Client: Here is the target, soluble cytochrome O from Rhodobacterales, possibly one domain of it: MTDAELKQLTESYSKLKDEAVRDPAFFYDALFRHAPELRQLFREDLEGQGMKFMTTLGVILAKLDDESAVDPHFQELGKRHASLGVHTSHFAPMEEALVDSLRNALGEEFTPELEALWRRAFEEISARMIQRGGIQNS
And here is the starting nanobody: QVQLVESGGGLVQSGDSLRLSCTASGRLSDMDYVGWYRQAPGKRRELVADILGDDLISYADSVKGRFTISRDNTKDTVYLQMNSLKPEDTAVYYCNAINVNLNKQYWGKGTQVTVSS

Computed backbone of the complex, before any changes:
Amino acid sequence: MTDAELKQLTESYSKLKDEAVRDPAFFYDALFRHAPELRQLFREDLEGQGMKFMTTLGVILAKLDDESAVDPHFQELGKRHASLGVHTSHFAPMEEALVDSLRNALGEEFTPELEALWRRAFEEISARMIQRGGIQNS
Amino acid sequence: QVQLVESGGGLVQSGDSLRLSCTASGRLSDMDYVGWYRQAPGKRRELVADILGDDLISYADSVKGRFTISRDNTKDTVYLQMNSLKPEDTAVYYCNAINVNLNKQYWGKGTQVTVSS
């Protein structure tokens, strides 16, 4: 990932985070539109869960160019998601919900190029969580 | 601007314990991430332990069961309790913190830990 790409991710993430503070449930509402079966996994504290997702994403982005710092986080994140019953098939709806959230937060600033960048970043994060955390295939 | 200052390093023997402290000049509770890293001569800096958000604690495999990270927001301090120290734990240990809302990352200057056999 280039320095310019990381800057784009970080700047757009800041806007995503600001919108998440204003509407903490947006991400999970979008997730449940894409995968209604996930509602049973996230029955408690959707606002707190939304903020934990956003905070985790922000820290991972800040650490992207230091792979040694990120591997233990992916292991623990993956283990936590597996204990909630999350399977590999759930990451595609999560990606779509993230993209919906970015589009909502950024409007016209969310260009096709920025969307492609976010999709690549999320898919890399997800692949490492699956690999390191023992998330089961469904 | 937040400054992180590490302390508690030193020279110890294999099997000994040390407790490292990292004191922040600002409010530690504003940090969404705190962590300890280490760098041995000729090696890459590596993650030792960290706390993400309120409760997600991670450890490098090489230190699991021996090291414990904790934070005390009332003292604005992060701790690393290091038990059963080994010569391979010899490194400069760095404190790291991230304020996600401000998009700011902070590093300490490090403290030396040397473990003799």
């Amino acid at each position: 990932m280039t320095d310019a790409e990381l800057k784009q991710l970080t700047e757009s993430y800041s806007k995503l985070k600001d919108e998440a503070v204003r509407d903490p449930a947006f991400f999970y509402d979008a997730l449940f539109r894409h995968a209604p079966e996930l509602r049973q996994l996230f029955r408690e504290d959707l606002e707190g869960q939304g903020m934990k997702f956003m905070t985790t994403l922000g820290v991972i982005l800040a650490k992207l160019d230091d792979e040694s710092a990120v591997d233990p986080h992916f292991q623990e994140l993956g283990k936590r998601h597996a204990s909630l019953g999350v399977h590999t098939s759930h990451f595609a709806p999560m990606e779509e919900a993230l993209v919906d959230s970015l589009r909502n937060a950024l409007g016209e600033e969310f260009t096709p190029e920025l969307e492609a960048l976010w999709r690549r970043a999320f898919e890399e994060i997800s692949a490492r969580m699956i690999q390191r955390g023992g998330i089961q295939n469904s | 601007q937040v400054q992180l200052v590490e302390s508690g390093g030193g020279l110890v023997q294999s099997g000994d314990s040390l407790r490292l402290s990292c004191t922040a000049s600002g409010r530690l509770s504003d940090m969404d991430y705190v962590g300890w890293y280490r760098q041995a001569p000729g090696k890459r800096r590596e993650l030792v332990a960290d706390i993400l958000g309120d409760d997600l604690i991670s450890y490098a495999d090489s230190v699991k069961g021996r090291f414990t990270i904790s934070r005390d927001n009332t003292k604005d301090t992060v701790y690393l309790q290091m038990n059963s120290l080994k010569p391979e734990d010899t490194a400069v240990y760095y404190c790291n913190a991230i304020n996600v809302n401000l998009n700011k990352q902070y590093w300490g200057k490090g403290t030396q830990v040397t473990v003799s056999s």
How does it sit, and what do your answers rest on?

Consultant: Poses and outcomes alike are computed: a structure prediction model builds each complex, and its interface score is the basis for inferring what each sequence change does. Nothing is measured, so real binding is unknown. Numbering is sequential along each chain, not an antibody scheme. In the starting pose, all three CDR loops and some framework residues rest on a largely helical face of the target. Binder Leu52 packs on target Thr56, Val59 and His73, and Leu56 on target Leu77. Val100 packs on target Tyr13 and Gly58. Several polar binder residues gather around target Lys63, while binder Asp55 pairs with target Lys52.

Client: The first design combines Tyr33Asp in CDR1 with Gly53Leu in CDR2. Tyr33 packs on target Val59, Lys63 and His73; Gly53 has no steady contact. Is this variant predicted to be a stronger or weaker binder than the parent sequence?

Consultant: Neither; it is predicted to be about on par, so the parent sequence stays. The pose shifts, though. Asp33 now forms a salt bridge with target Lys17 and a hydrogen bond to Thr55, while Leu53 packs on Val59 and Lys63. Perhaps the new charge pairing and greasy contact simply offset what Tyr33 gives up.

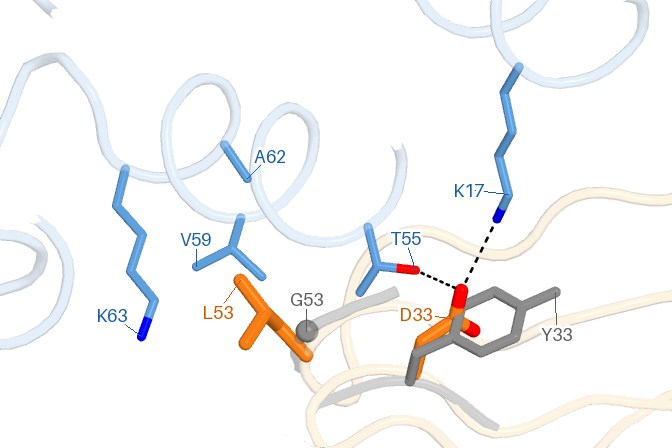
Tyr33Asp and Gly53Leu near target Lys17, Thr55, Val59, Ala62 and Lys63, with the old side chains in gray, the new in orange and the target's in blue. These views use one predicted model apiece and draw its polar contacts as dashes; the text counts only contacts that most of the models share.

Client: Next, Tyr33Glu with Asn101Ser in CDR3. Tyr33 has the contacts just described, and Asn101 hydrogen-bonds to target Lys17. Would these swaps leave the nanobody binding the target any differently from the parent sequence?

Consultant: Yes, more weakly, by prediction. Glu33 does gain a salt bridge with target Lys63 and still packs on Val59, and binder Asp50 pairs with Lys63 too. But Ser101 no longer reaches Lys17, Arg45 loses its salt bridge with target Asp66, and Asn96 and Gln105 lose their hydrogen bonds to Lys63. The likely reading is that extra negative charge at Lys63 doesn't repay the polar contacts lost around it.

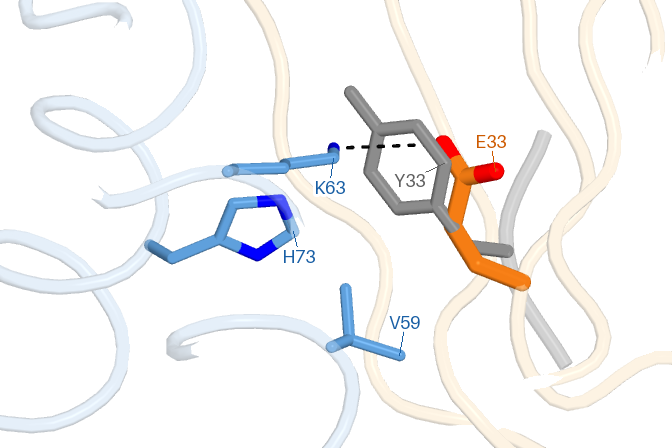
Tyr33Glu beside target Val59, Lys63 and His73.

Client: Now Leu56Tyr and Ser58Asp, both in CDR2. Leu56 packs on target Leu77, and Ser58 on target Pro72. We are deciding which designs to keep, so should this one bind worse than the parent sequence?

Consultant: Yes, far worse, by prediction. The model doesn't settle on a placement, so there are no new contacts to trust. One possible reason is that Asp58 puts a charge against nonpolar Pro72, but the two swaps can't be separated.

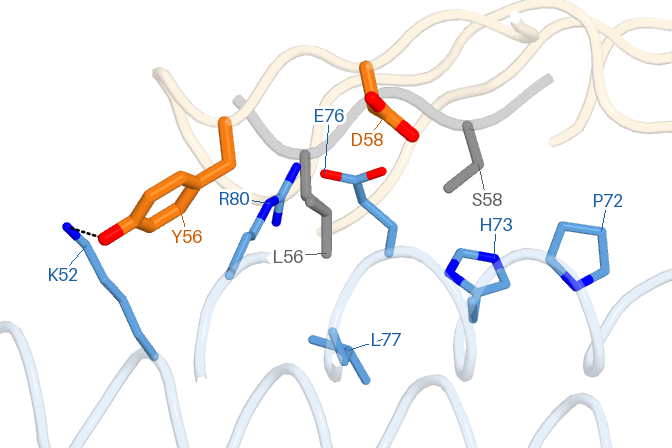
Leu56Tyr and Ser58Asp with target Lys52, Pro72, His73, Glu76, Leu77 and Arg80.

Client: Before I put Asp55Leu plus Ile57Pro on the order sheet, tell me: is the pair predicted to hurt binding? Asp55 forms the salt bridge with target Lys52, and Ile57 only grazes target Glu76.

Consultant: Yes, predicted binding suffers, so the parent sequence holds its place. Leu55 packs on target Arg80 instead, and Pro57 touches nothing steadily. Binder Asp54 moves against Lys52, but Leu56 loses Leu77. Leucine can't offer the negative charge that suits Lys52, which may be part of the cost.

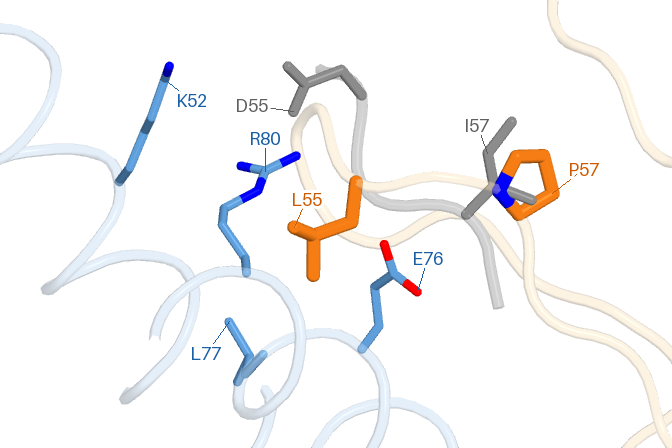
Asp55Leu and Ile57Pro near target Lys52, Glu76, Leu77 and Arg80.

Client: Asp55Gln with Ile98Pro, then. The same Asp55 salt bridge is at stake, and CDR3 Ile98 packs on target Lys63. Is the pair tolerated without loss of predicted affinity?

Consultant: No, predicted affinity drops sharply, and the modelled complex has no dependable arrangement. Proline restricts the backbone, so Ile98Pro may disturb the CDR3 loop, while Gln55 gives up a negative charge. Which matters more can't be told from this design.

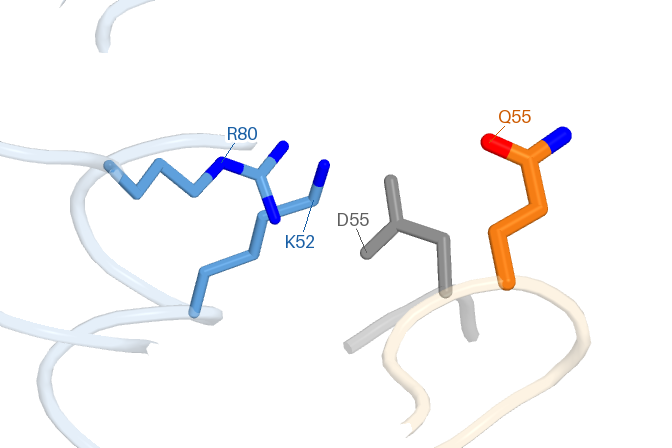
Asp55Gln, laid onto the earlier design's pose, near target Lys52 and Arg80.

Client: Take Asp50Tyr and Leu52Ser. Asp50 hydrogen-bonds to target His73 and packs on it; Leu52 packs on Thr56, Val59 and His73. Stronger or weaker than the parent sequence, by prediction?

Consultant: Much weaker. The model can't place the complex reliably. Serine is too small and polar to replace leucine's greasy contact, and that is a plausible reason, though bulky Tyr50 could equally be to blame.

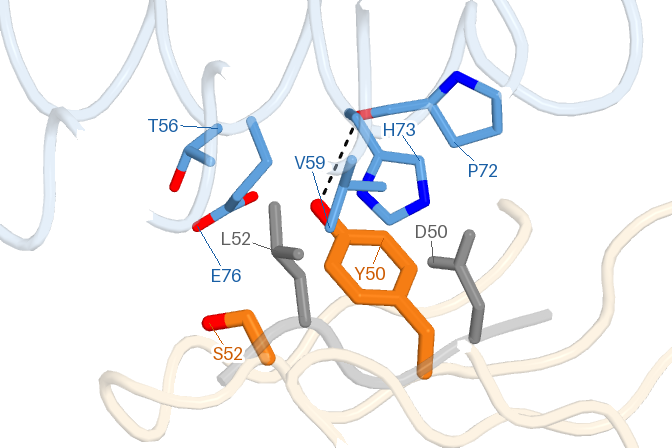
Asp50Tyr and Leu52Ser facing target Thr56, Val59, Pro72, His73 and Glu76.

Client: What about Leu52Ser alongside Tyr33Trp? Those are the Leu52 contacts again, plus Tyr33 on target Val59, Lys63 and His73. Is it expected to bind any differently from the parent sequence?

Consultant: Yes, far more weakly, again with no pose worth reading. Leu52Ser is common to both of these failing designs, which fits the idea that lost greasy surface hurts, but neither tests it alone.

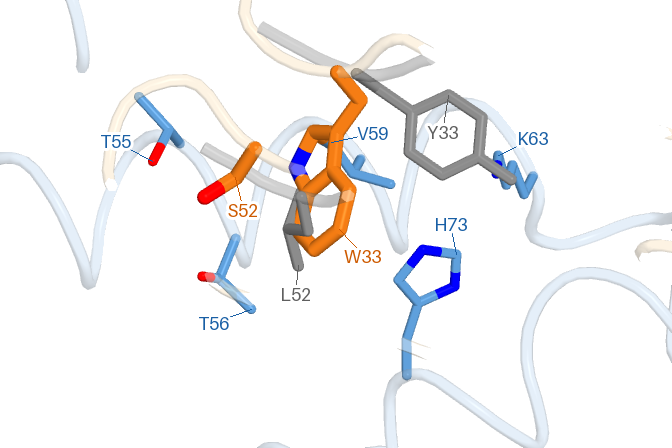
Tyr33Trp and Leu52Ser near target Thr55, Thr56, Val59, Lys63 and His73.

Client: Back to Tyr33Asp, this time with Gln105Arg in CDR3. Gln105 hydrogen-bonds to target Lys63, which Tyr33 also packs on. For our keep list, should this variant bind worse than the parent sequence?

Consultant: No, it should bind far better, by prediction, and it becomes the new parent sequence. Asp33 forms a salt bridge with target Lys63 and packs on Val59. Binder Asp50 also pairs with Lys63, Ser58 gains a hydrogen bond to His73, and Val100 adds Val59. Arg105 only skims Ala62 and Lys63, and Arg45 lets go of Asp66. Opposite charges at Lys63 probably help, but the Tyr33Glu design had them too and lost, so the contacts don't fully explain the jump. Nor does Tyr33Asp earn sole credit: with Gly53Leu it only broke even.

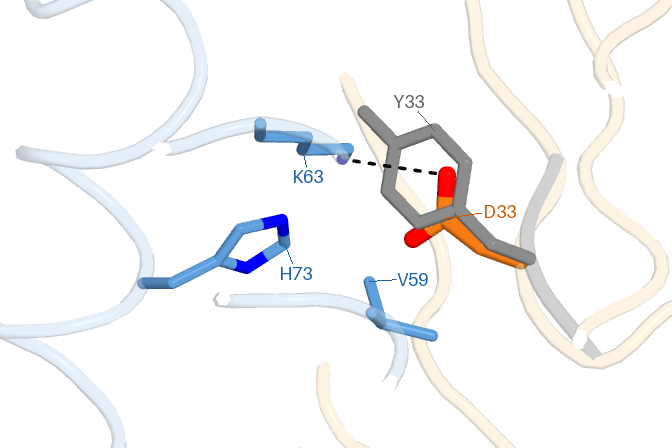
Tyr33Asp beside target Val59, Lys63 and His73.

Client: On that new parent sequence, consider Asp32Ser and Leu52Ala. Asp32 packs on target Thr55, and Leu52 on Thr56, Val59 and His73. Before it goes on the order sheet, does the pair hurt predicted binding?

Consultant: Yes, it is predicted to bind worse. Ala52 keeps only Val59, Ser32 just brushes Thr55 and Val59, and Asp50 stops packing on His73. Asp55 does pair with target Lys52. Alanine's smaller surface is a likely contributor.

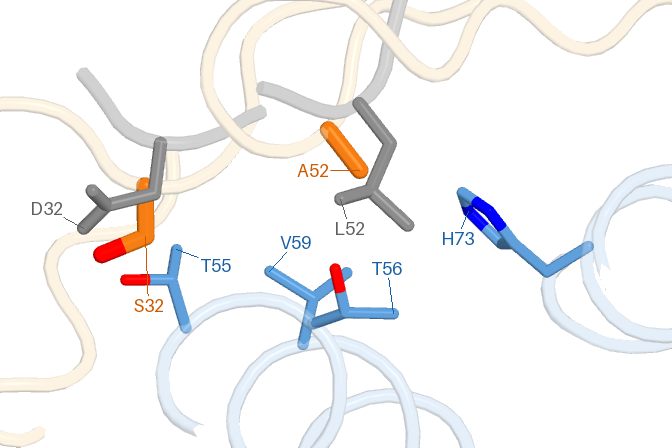
Asp32Ser and Leu52Ala near target Thr55, Thr56, Val59 and His73.

Client: Ser58Tyr with Val100Ala next. Ser58 packs on target Pro72 and hydrogen-bonds to its backbone and to His73; Val100 packs on Tyr13, Gly58 and Val59. Is that tolerated without loss of predicted affinity?

Consultant: No, a large loss is predicted. Tyr58 keeps Pro72 but neither hydrogen bond, and Ala100 no longer reaches Val59. New salt bridges from binder Asp32 to Lys17 and from Asp55 to Lys52 don't rescue it. Alanine's smaller size probably explains the missing Val59 contact, though not necessarily the whole drop.

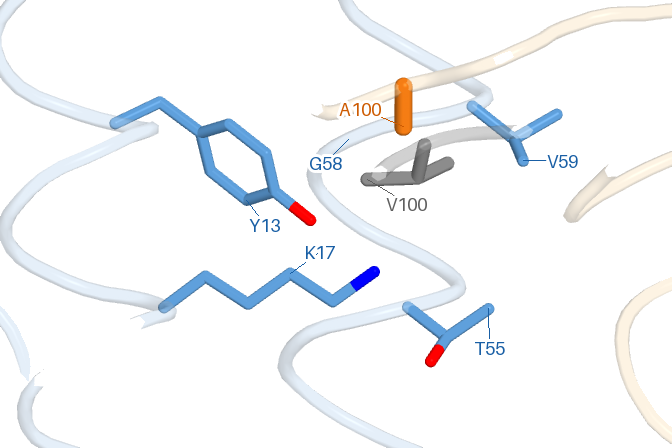
Val100Ala near target Tyr13, Lys17, Thr55, Gly58 and Val59.

Client: Now Asp50Ser and Leu52Glu. Asp50 has a salt bridge with target Lys63 and contacts His73; Leu52 packs on Thr56, Val59 and His73. Stronger or weaker, by prediction?

Consultant: Stronger, by prediction, and this design takes over as the parent sequence. Ser50 hydrogen-bonds to Lys63. Glu52 hydrogen-bonds to Thr56 and His73 while still packing on both, and Arg105 now bonds to the backbone of Ala62. Ser58 loses its bond to His73. Probably an acidic side chain long enough to reach these polar neighbors suits the spot, but the two swaps came together and share the credit.

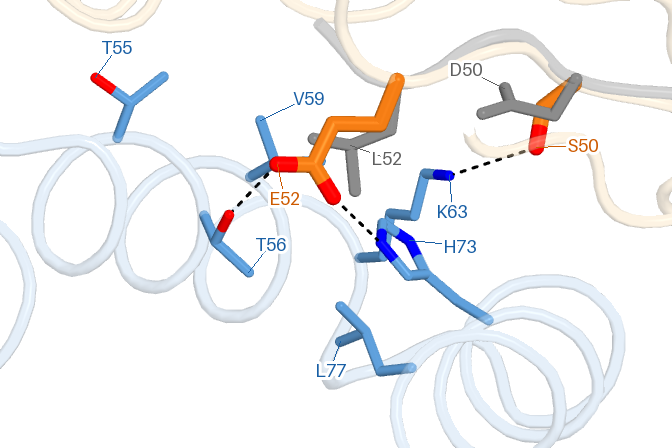
Asp50Ser and Leu52Glu near target Thr55, Thr56, Val59, Lys63, His73 and Leu77.

Client: From there, Asp55Asn with Tyr59Trp. Asp55 now forms a salt bridge with target Arg80, plus a hydrogen bond to it from its own backbone; Tyr59 only skims Pro72. Would the predicted binding change?

Consultant: No, essentially no difference is predicted, and the parent sequence stays. Asn55 swaps the salt bridge for a side-chain hydrogen bond to Arg80 and keeps the backbone one. Trp59 is as marginal as Tyr59 was. Asparagine's polarity may be enough to hold Arg80 here.

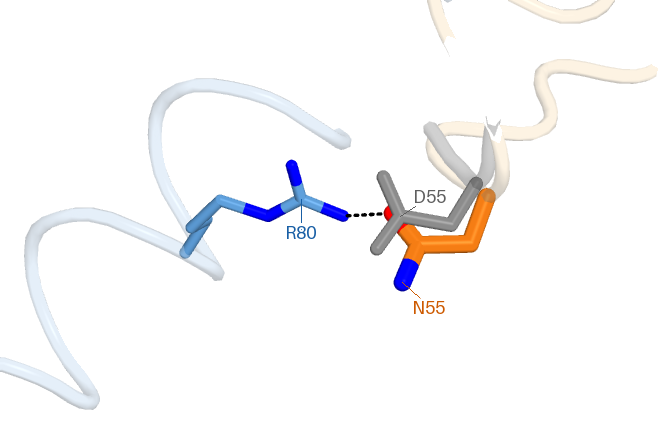
Asp55Asn beside target Arg80.

Client: Asp33Lys and Arg105Ile. Asp33 has its salt bridge with target Lys63 and packs on Val59; Arg105 bonds to the backbone of Ala62. Should we expect worse binding than the parent sequence?

Consultant: Yes, far worse, by prediction, with no trustworthy placement. Lys33 would bring positive charge toward the positive Lys63, a likely source of trouble, although Ile105 also removes a polar side chain.

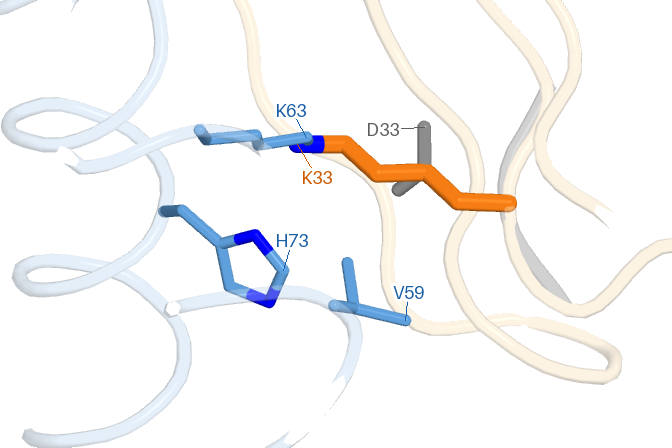
Asp33Lys, laid onto the earlier design's pose, near target Val59, Lys63 and His73.

Client: Ser50Tyr and Glu52Arg, before I add it to the order sheet: is predicted binding hurt? Ser50 bonds to target Lys63, and Glu52 to Thr56 and His73.

Consultant: Yes, severely, and the modelled pose falls apart. Arginine reverses the charge at 52 in a neighborhood that includes Lys63, which may be unfavorable. Tyr50 has now appeared in two failing designs, each time with a partner that could share the blame.

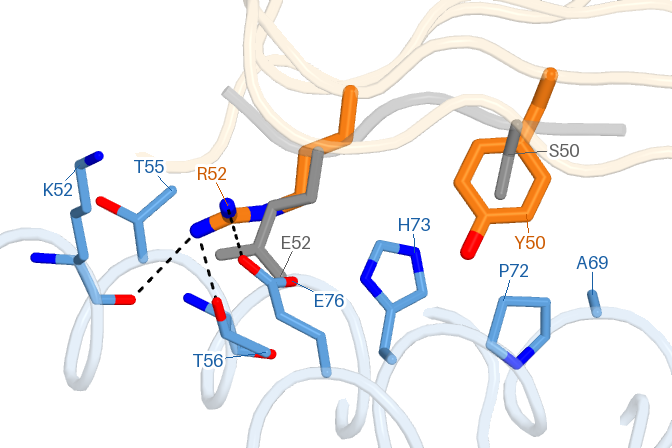
Ser50Tyr and Glu52Arg with target Lys52, Thr55, Thr56, Ala69, Pro72, His73 and Glu76.

Client: Leu56Arg with Ser58Pro? Leu56 currently packs on target Glu76, Leu77 and Arg80, and Ser58 on Pro72. Is predicted affinity kept?

Consultant: No, it falls a long way. Arg56 merely grazes Glu76, while Pro58 packs on Pro72 and Glu76. Glu52 gains Val59 and Asp55 pairs with Lys52, to no avail. A charged side chain is a poor substitute for leucine against Leu77, which probably matters.

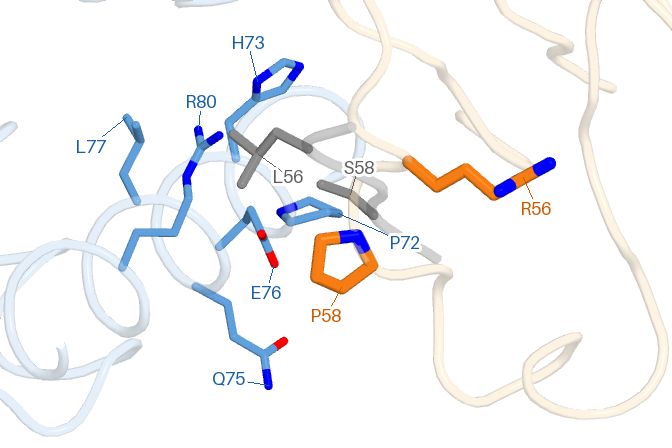
Leu56Arg and Ser58Pro near target Pro72, His73, Gln75, Glu76, Leu77 and Arg80.

Client: Asp33Glu and Leu56Tyr, then, with the Lys63 salt bridge and that same Leu56 packing in play. Stronger or weaker than the parent sequence, by prediction?

Consultant: Far weaker. Yet Glu33 keeps the Lys63 salt bridge and Val59 and adds a hydrogen bond to His73. Tyr56 bonds to the backbone of His73 and packs on Glu76 and Arg80, but misses Leu77. Ser50 also loses Lys63. Losing the greasy Leu77 contact may count, but the contacts don't account for so large a drop.

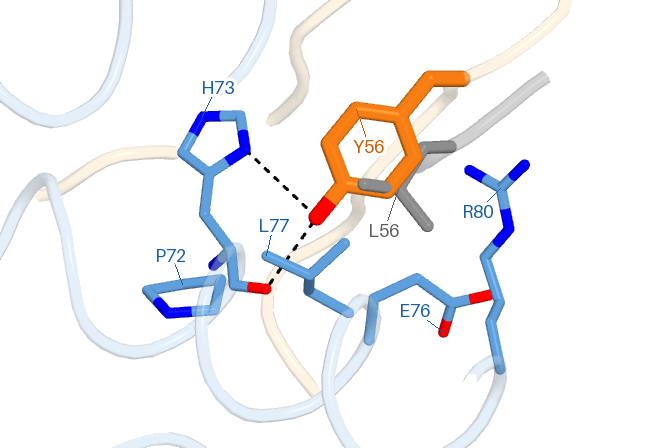
Leu56Tyr near target Pro72, His73, Glu76, Leu77 and Arg80.

Client: Asp33Met with Ser58Ala: the same Asp33 contacts, and Ser58 on target Pro72. Any predicted difference from the parent sequence?

Consultant: Yes, much weaker binding. Met33 packs on Val59 and His73 but, being uncharged, can't pair with Lys63, a likely cost. Ala58 holds Pro72 and adds Glu76. Framework residues Tyr37 and Leu47 both come away from target Ala69.

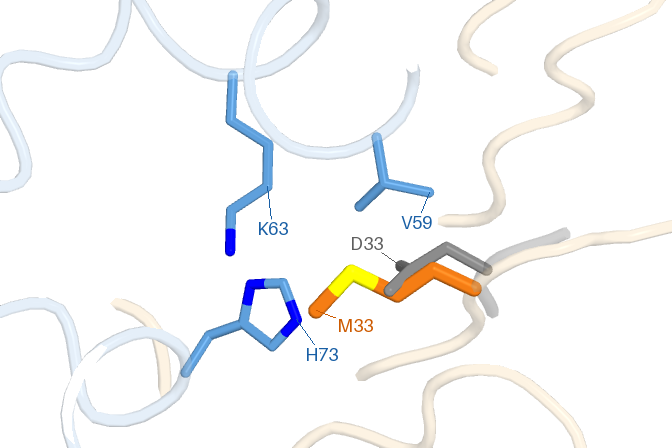
Asp33Met beside target Val59, Lys63 and His73.

Client: And Leu56Phe with Arg105Asp? Leu56 packs on Glu76, Leu77 and Arg80; Arg105 bonds to the backbone of Ala62. Should it bind worse than the parent sequence?

Consultant: Yes, far worse, by prediction, and without a settled pose. Asp105 is shorter than arginine and oppositely charged, so it may not replace that contact; Phe56 is a suspect too.

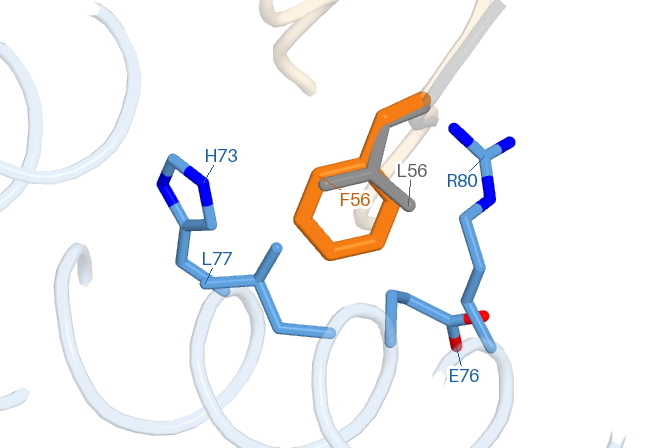
Leu56Phe, laid onto the earlier design's pose, near target His73, Glu76, Leu77 and Arg80.

Client: That was the last design. Which sequence stands?

Consultant: The one carrying Tyr33Asp, Asp50Ser, Leu52Glu and Gln105Arg, predicted to bind far better than the starting nanobody: QVQLVESGGGLVQSGDSLRLSCTASGRLSDMDDVGWYRQAPGKRRELVASIEGDDLISYADSVKGRFTISRDNTKDTVYLQMNSLKPEDTAVYYCNAINVNLNKRYWGKGTQVTVSS

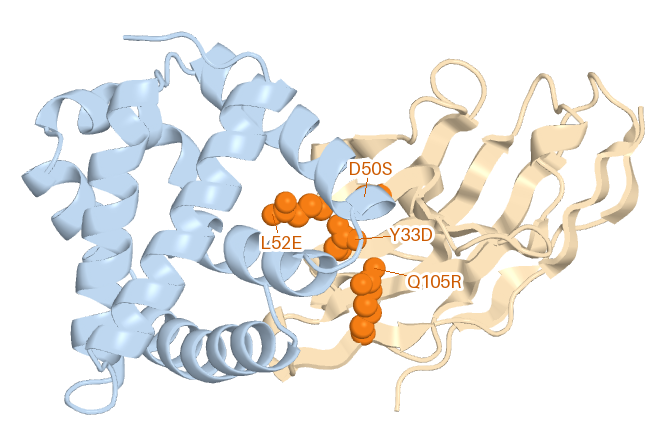
The whole final complex, with the target in pale blue, the nanobody in pale orange and the side chains that differ from the start as orange spheres.

Client: So what does this target want from a binder?

Consultant: The predictions favor matching a face that mixes positive, polar and greasy patches. Near target Lys63, they favor Asp at 33 when Arg is at 105; Glu, Lys, Met and Trp at 33 all sit in losing designs, so a negative charge alone isn't enough. At 50, small polar Ser beside Glu52 does well, while Tyr is best avoided. At 52, Glu reaching Thr56 and His73 is favored over the small Ser and Ala or the positive Arg.

At 56, keep Leu against Leu77: Tyr, Phe and Arg all lose badly, though always with a partner swap. At 55, facing Lys52 and Arg80, Asp is favored, and Asn is tolerated in the one design that has it. Ser58 against Pro72 looks worth keeping, since every design replacing it drops sharply, again never alone. In CDR3, the predictions favor keeping Ile98, Val100 for its greasy contacts with Tyr13, Gly58 and Val59, and Asn101 for Lys17. Arg105 is favored over Ile or Asp. Because every design changes two positions at once, these are leanings, and single swaps would be the way to separate them.